Biochemist: The target is an ABM domain-containing protein from Thalassotalea, possibly just one domain of it: MIHRVNQFYAADNQAQSLKEFFQELVDYINNSEGCMGCQLLQDEQDDSHFVILEQWQTKEAHQASLNQYPADKMQAAMPLFGKPPEGDYYTLIKE

The starting binder is a nanobody of 117 residues: EVQLVESGGGLVQPGGSLRLSCVGSGRLGSILFMGWYRQAPGQEPEFLARIDTKGTTDYADSVKGRFTISRDLAKSTVYLQMDYLKPEDTAVYYCNALLQSTLQYAWGQGTQVTVSS

Here is the predicted structure of the unmutated complex.
């Protein structure tokens, strides 16, 4: 099991639109092969700041799922981001 | 593994031009866009330009009209044509690509551009 942690910021006045896009993306991820869980978080003090927490059987399952998401939908969402996305993989040490 | 390699940097006089190239290799998968950033010492990285798979471009106001991004559709290659260069354009220039597989940027090592008389 591997964890993926991604951070995102919405462009000016796009926080609601980005939230709606992420709700759809999280539903897609949760139904993907090898996904063990996915949670969308919004910063309590900054509505434009989002974190997505994902649990995958393997890195390969994560990357395959994201690559299979409809490319036209992903492209259409790019103007909603205010900053470059950031993320990395983490191993679970303790629960 | 993904690699991006920039070339074409150097020393140029004010008012001059440079063309930067960036070649991607390795397991790139789907690329949402490629682009250019720059960073002067002690500064945060500054967005300059990006181009998506359909050829749609976006530019920072600071370089609009002077810089032109383009790509080779047959290759994972992006270019930055920089005209009317000013001393304020002196920085390390980085190529990047947003990979759909991770929603994360891959970055090149950077190429130095120095604009000085």
């Amino acid at each position: 099991m591997i964890h993926r942690v991604n951070q995102f910021y919405a462009a000016d006045n796009q926080a609601q639109s980005l939230k709606e896009f992420f709700q759809e993306l999280v539903d897609y991820i949760n139904n993907s092969e090898g996904c063990m869980g996915c949670q969308l978080l919004q910063d309590e003090q900054d509505d434009s700041h989002f974190v997505i927490l994902e649990q995958w059987q393997t890195k390969e399952a994560h990357q395959a799922s994201l690559n299979q998401y409809p490319a036209d939908k992903m492209q259409a969402a790019m103007p909603l981001f205010g900053k470059p996305p950031e993320g990395d993989y983490y191993t679970l040490i303790k629960e | 593994e993904v690699q991006l390699v920039e070339s074409g940097g150097g020393l140029v006089q004010p008012g001059g031009s440079l063309r930067l190239s960036c070649v991607g290799s390795g397991r790139l998968g789907s690329i949402l866009f490629m682009g250019w950033y720059r960073q002067a010492p002690g500064q945060e990285p500054e967005f300059l330009a990006r181009i998506d798979t359909k050829g749609t471009t976006d530019y920072a106001d600071s370089v609009k009209g002077r810089f032109t991004i383009s790509r080779d559709l047959a290759k994972s290659t992006v270019y930055l044509q920089m005209d009317y260069l000013k001393p304020e354009d002196t920085a390390v220039y980085y190529c990047n690509a947003l990979l759909q597989s991770t929603l994360q940027y891959a970055w090149g090592q950077g190429t130095q551009v120095t604009v000085s008389s």

How does it sit?

Structural biologist: Every structure and binding effect here is computed, not measured. Numbering runs sequentially along each chain, with no antibody scheme. The binder's CDR3 spans the target's helices and strands: Q100 hydrogen-bonds to the target backbone at L66 and Y69, L103 nestles against target F8, L66 and M74, and T102 and Q104 bond to target R4. From CDR1, L32 and F33 lean on the target's helical M78.

Biochemist: What does Q100->M do in CDR3?

Structural biologist: Besides its bonds to the target's L66 and Y69 backbone, the glutamine rests against M74. The variant underperforms in silico, so we keep the starting design. No reliable pose emerges, plausibly because methionine has similar length but no amide to make those bonds.

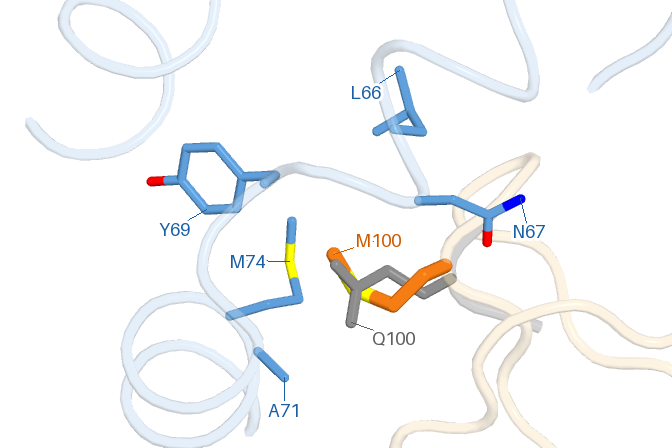
Q100->M near target L66, Y69 and M74, with the old side chain gray, the new one orange and target residues blue. Only one of the repeated predictions is pictured each time, with dashes for its possible hydrogen bonds; the text follows the consensus of the predictions, so the two can differ.

Biochemist: And L32->V in CDR1?

Structural biologist: The leucine touches target M74 and M78, and its backbone bonds to Q75. The substitution is predicted to be neutral and is not adopted. Valine loses M74 but retains the other contacts, while binder T53 gains a bond to target Q75. A smaller hydrophobic side chain seems sufficient.

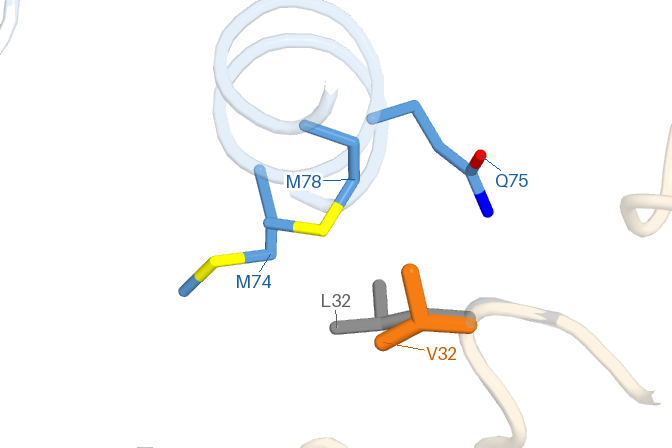
L32->V beside target M74, Q75 and M78.

Biochemist: What about D52->G + L103->V?

Structural biologist: D52, in CDR2, only grazes target Q75, while L103 lies against target F8, L66 and M74. The pair is predicted to impair binding severely, and the complex cannot be placed with confidence. Valine may underfill the hydrophobic patch, or glycine may loosen CDR2; this variant cannot separate the two.

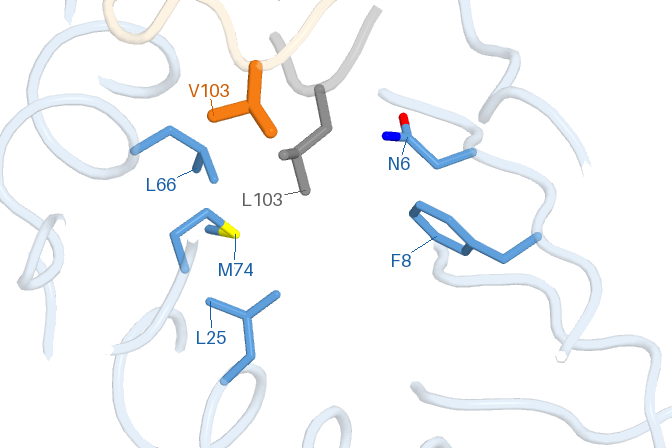
L103->V, laid onto the earlier design's pose, near target F8, L66 and M74.

Biochemist: How does S30->R + T53->S fare?

Structural biologist: S30 in CDR1 skims target N67, and T53 in CDR2 skims target Q75. This variant outperforms the start in silico and becomes the working design. R30 lies along target N67 and A71, bonding to the backbone of N67 and Y69, while its own backbone also bonds to N67. S53 bonds to target Q75, and the binder's T102 backbone gains a bond to target N6. Arginine's reach and hydrogen-bond donors probably suit that exposed backbone, but neither substitution can be credited alone.

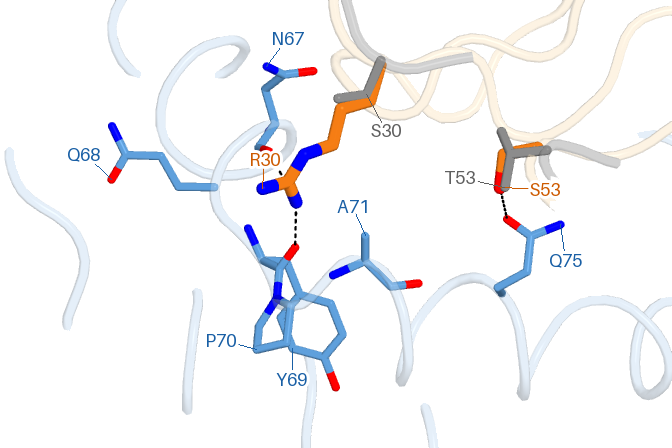
S30->R + T53->S with target N67, Y69, A71 and Q75.

Biochemist: What does Q100->M do on this background?

Structural biologist: Q100 still bonds to the target's L66 and Y69 backbone and touches M74. Methionine is predicted to be strongly deleterious, with no dependable pose. The added contacts nearby apparently cannot replace the amide.

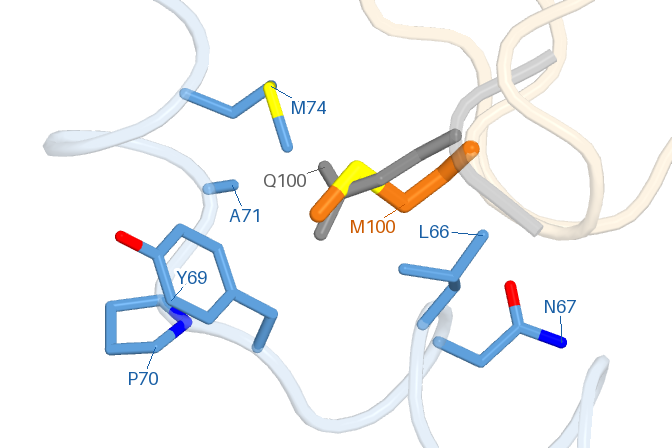
Q100->M near target L66, N67, Y69 and M74.

Biochemist: And S53->Q + Q100->M?

Structural biologist: S53 bonds to target Q75, and Q100 to the target backbone. Together they are predicted to be very harmful, and the binder's placement is uncertain. Q100->M alone does as much, so we learn little about glutamine at 53.

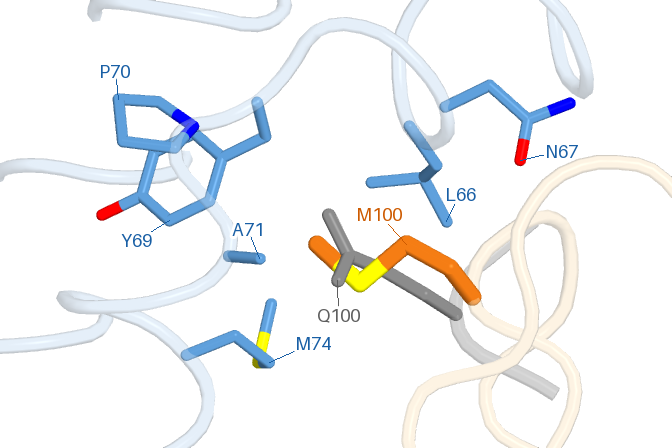
Q100->M beside target L66, Y69 and M74.

Biochemist: How about L32->V on the working design?

Structural biologist: L32 contacts target M74 and M78, with a backbone bond to Q75. The change is predicted to be harmless but no gain, so leucine stays. Valine reaches both methionines without the Q75 bond, and binder L98 now touches target M78. Hydrophobic cover may matter more here than the exact side chain.

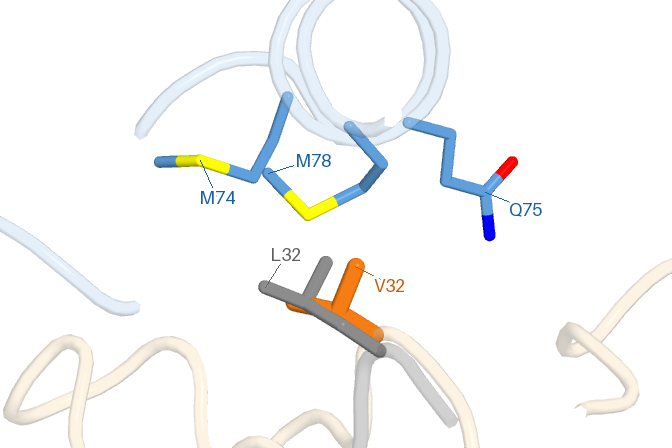
L32->V with target M74, Q75 and M78.

Biochemist: What happens with D52->T + Q104->S?

Structural biologist: D52 brushes target Q75. Q104, in CDR3, bonds to target R4 and to the backbone of G87, against which it also rests. The variant is predicted to bind more weakly and is set aside. T52 makes no stable target contact, while S104 keeps the R4 bond and trades G87 for contact with E86. Either substitution could be responsible.

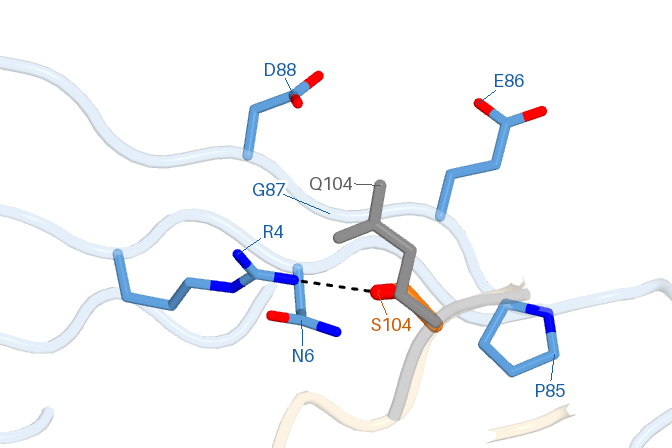
Q104->S near target R4, E86 and G87.

Biochemist: And L32->V + D52->T?

Structural biologist: L32 covers the target's two methionines and bonds to Q75, which D52 hardly reaches. This combination underperforms badly in silico and yields no trustworthy pose. Since valine alone is tolerated, suspicion falls on T52.

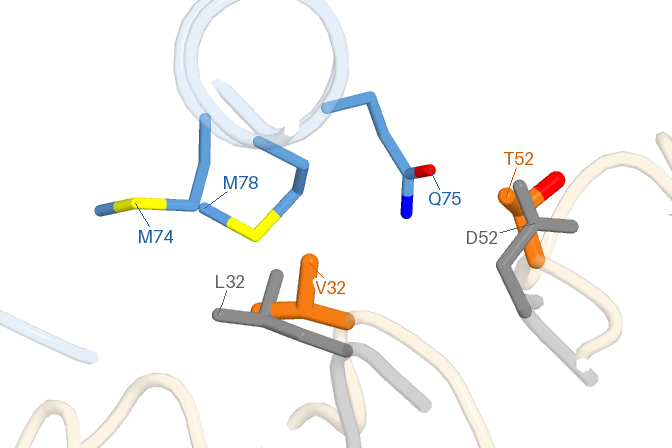
L32->V + D52->T beside target M74, Q75 and M78.

Biochemist: What of D52->T + Q100->M?

Structural biologist: D52 sits at the fringe of target Q75, while Q100 holds the target's L66 and Y69 backbone. Predicted binding is far weaker, and the pose is unresolved. Losing the amide could account for that, leaving threonine's share unknown.

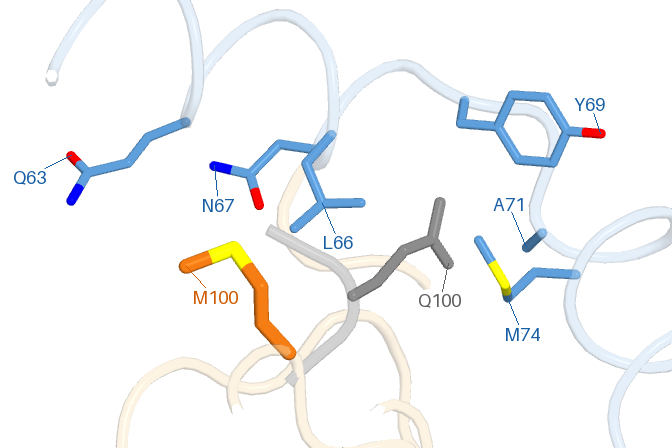
Q100->M near target Q63, L66, Y69 and M74.

Biochemist: How does Q100->M + Q104->S compare?

Structural biologist: These glutamines bond to separate parts of the target, Q100 to L66 and Y69, and Q104 to R4 and G87. Replacing both is predicted to be highly deleterious. M100 lies against target L66, Y69 and M74 without hydrogen bonds, and S104 keeps R4 and touches E86. Binder L98 and Y105 gain contacts, but the backbones of R30 and L32 lose their bonds to the target, and T102 leaves target Q63. Nonpolar contact seems a poor substitute for the amide at 100.

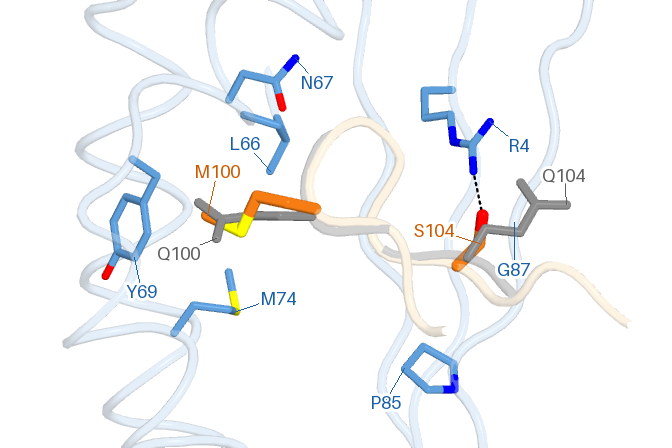
Q100->M + Q104->S with target R4, L66, Y69 and G87.

Biochemist: And D52->T by itself?

Structural biologist: The aspartate has only its marginal contact with target Q75. Threonine is predicted to impair binding greatly, leaving no credible pose. The contacts do not explain this. D52 may help shape the binder's own loops, but that is conjecture.

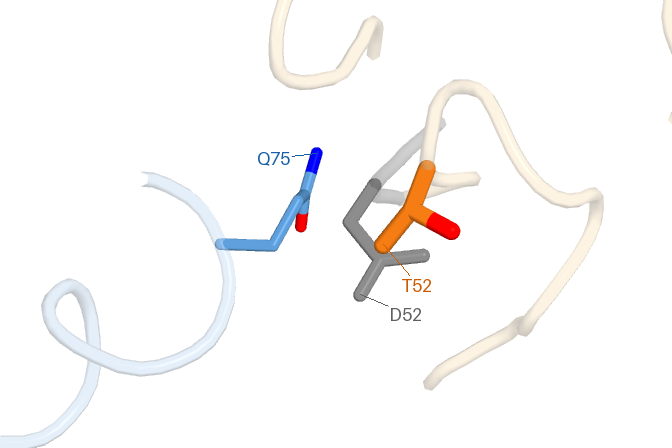
D52->T near target Q75.

Biochemist: What about L32->V + Q100->M?

Structural biologist: Both original residues touch target M74. L32 also meets M78 and Q75, and Q100 makes its two bonds to the target backbone. The variant falls far behind the working design in silico, with no settled pose. Judging by the single substitutions, methionine is the likely cause.

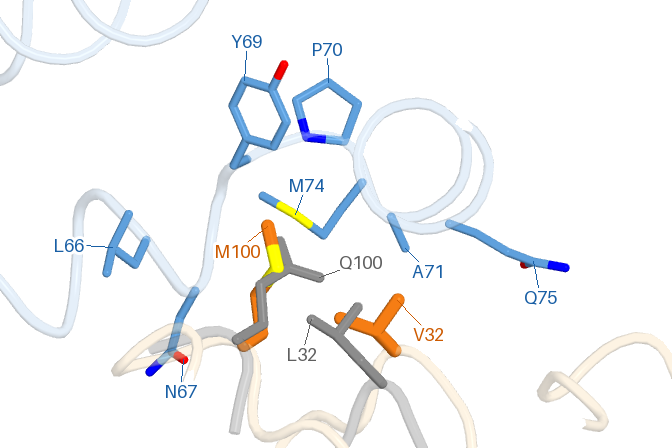
L32->V + Q100->M beside target L66, Y69, M74 and Q75.

Biochemist: And Q104->S by itself?

Structural biologist: Q104 bonds to target R4 and the G87 backbone. Serine is predicted to improve binding, and this becomes the working design. S104 retains the R4 bond and rests against target E86 instead of G87. A compact hydroxyl may fit these strands more easily than a long amide. The earlier losses in variants containing S104 therefore probably come from T52 and M100.

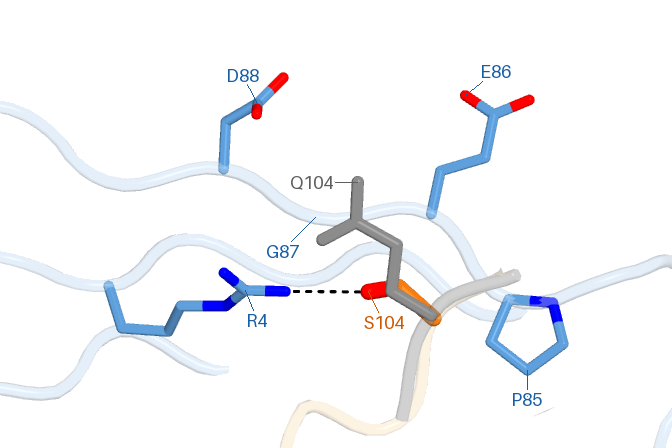
Q104->S with target R4, P85, E86 and G87.

Biochemist: With S104 in place, what does L32->V + Q100->M do?

Structural biologist: L32 now lies against target M74, Q75 and M78, and Q100 keeps its bonds to target L66 and Y69. The pair is predicted to be severely harmful, and no convincing pose appears. Serine at 104 does not seem to lessen the reliance on Q100.

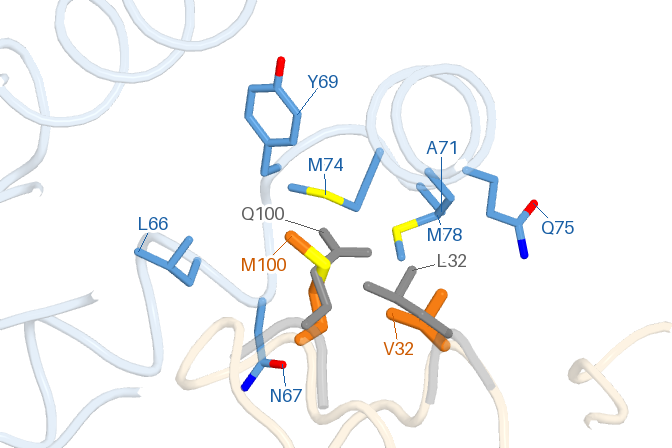
L32->V + Q100->M near target L66, Y69, M74 and M78.

Biochemist: How about G29->S + Q100->M?

Structural biologist: G29, in CDR1, just brushes target N67, and Q100 bonds to the target backbone on either side. This variant is predicted to bind much more weakly. S29 remains peripheral, and M100 touches target Y69 and M74 without hydrogen bonds. Binder contacts with target N67 rearrange, L98 gains target M78, and T102 loses target Q63. The missing amide is again the likeliest explanation.

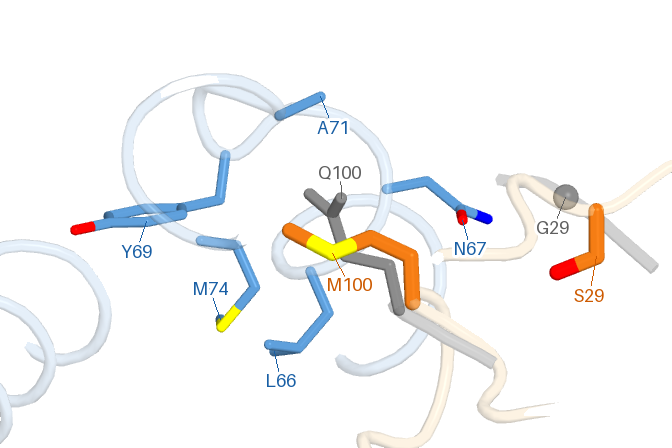
G29->S + Q100->M with target L66, N67, Y69 and M74.

Biochemist: What does T102->I + Y105->R do in CDR3?

Structural biologist: T102 touches target Q63 and bonds through its backbone to R4 and N6. Y105 lies on target P84 and P85. The pair is predicted to be beneficial and joins the working design. I102 preserves the backbone bonds and adds contact with target H62. R105 gives up P85, keeps P84 and forms a salt bridge with target E86. Binder F33 also reaches target P84, while L32 loses some contact with Q75. Extra nonpolar contact and charge pairing could both help, but their shares are unknown.

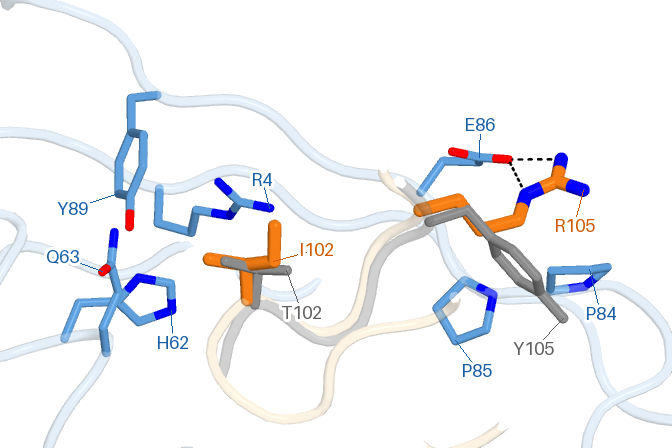
T102->I + Y105->R near target H62, Q63, P84 and E86.

Biochemist: And Q100->N?

Structural biologist: The glutamine still bonds to the target's L66 and Y69 backbone and touches M74. Asparagine is predicted to be strongly deleterious, with no reliable pose. It keeps the amide but is one carbon shorter, which suggests that reach matters as well as chemistry.

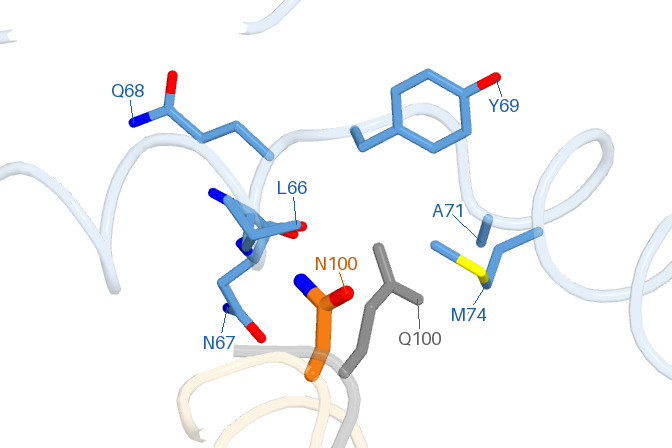
Q100->N, laid onto the earlier design's pose, near target L66, Y69 and M74.

Biochemist: What about L98->F + S101->N?

Structural biologist: In CDR3, L98 touches target P85, and S101 touches target Q63 and N67. The variant underperforms in silico and is not kept. F98 adds target M78, N101 keeps the same neighbours, and binder R105 gains a backbone bond to target P85. These contacts do not explain the loss, and neither substitution is isolated.

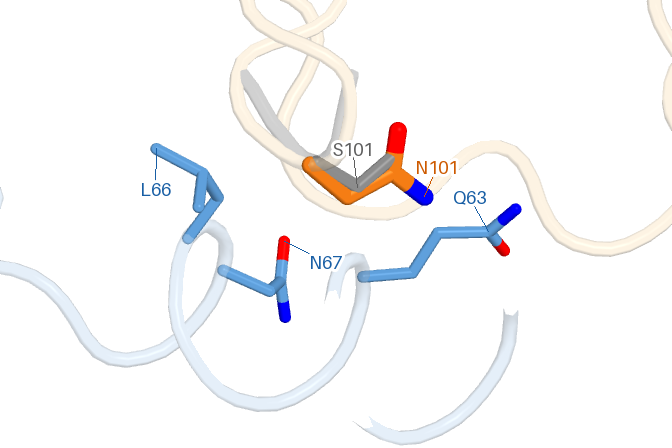
S101->N beside target Q63, L66 and N67.

Biochemist: Which design comes out best overall?

Structural biologist: The one carrying S30->R + T53->S + T102->I + Q104->S + Y105->R. It far outperforms the start in silico, and its interface is predicted with confidence: EVQLVESGGGLVQPGGSLRLSCVGSGRLGRILFMGWYRQAPGQEPEFLARIDSKGTTDYADSVKGRFTISRDLAKSTVYLQMDYLKPEDTAVYYCNALLQSILSRAWGQGTQVTVSS

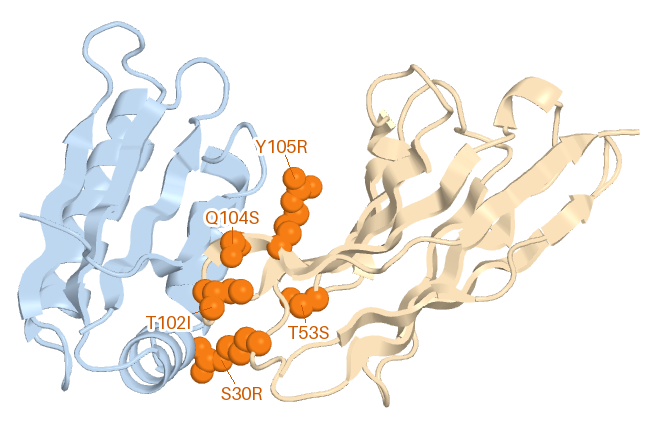
The final complex, with the target pale blue, the binder pale orange and side chains that differ from the start as orange spheres.

Biochemist: So what does this target want from a binder?

Structural biologist: The predictions favor glutamine at binder position 100, with both the amide and the length to reach the target's L66 and Y69 backbone. Around it, the modelled interface has hydrophobic cover: L103 on target F8, L66 and M74, and L32 and F33 at target M78, with valine tolerated at 32. The CDR3 backbone bonds to target R4 and N6, and a small serine at 104 is preferred to glutamine beside R4.

Two pairs are also favored, though only as pairs. One is R30 against the target's N67 and Y69 backbone with S53 at Q75. The other is I102 against target H62 and Q63 with R105 at E86.

The predictions argue against methionine or asparagine at 100, and against threonine at 52, even though D52 hardly meets the target. They also disfavor D52->G + L103->V and L98->F + S101->N, the latter a reminder that added contacts need not mean tighter predicted binding.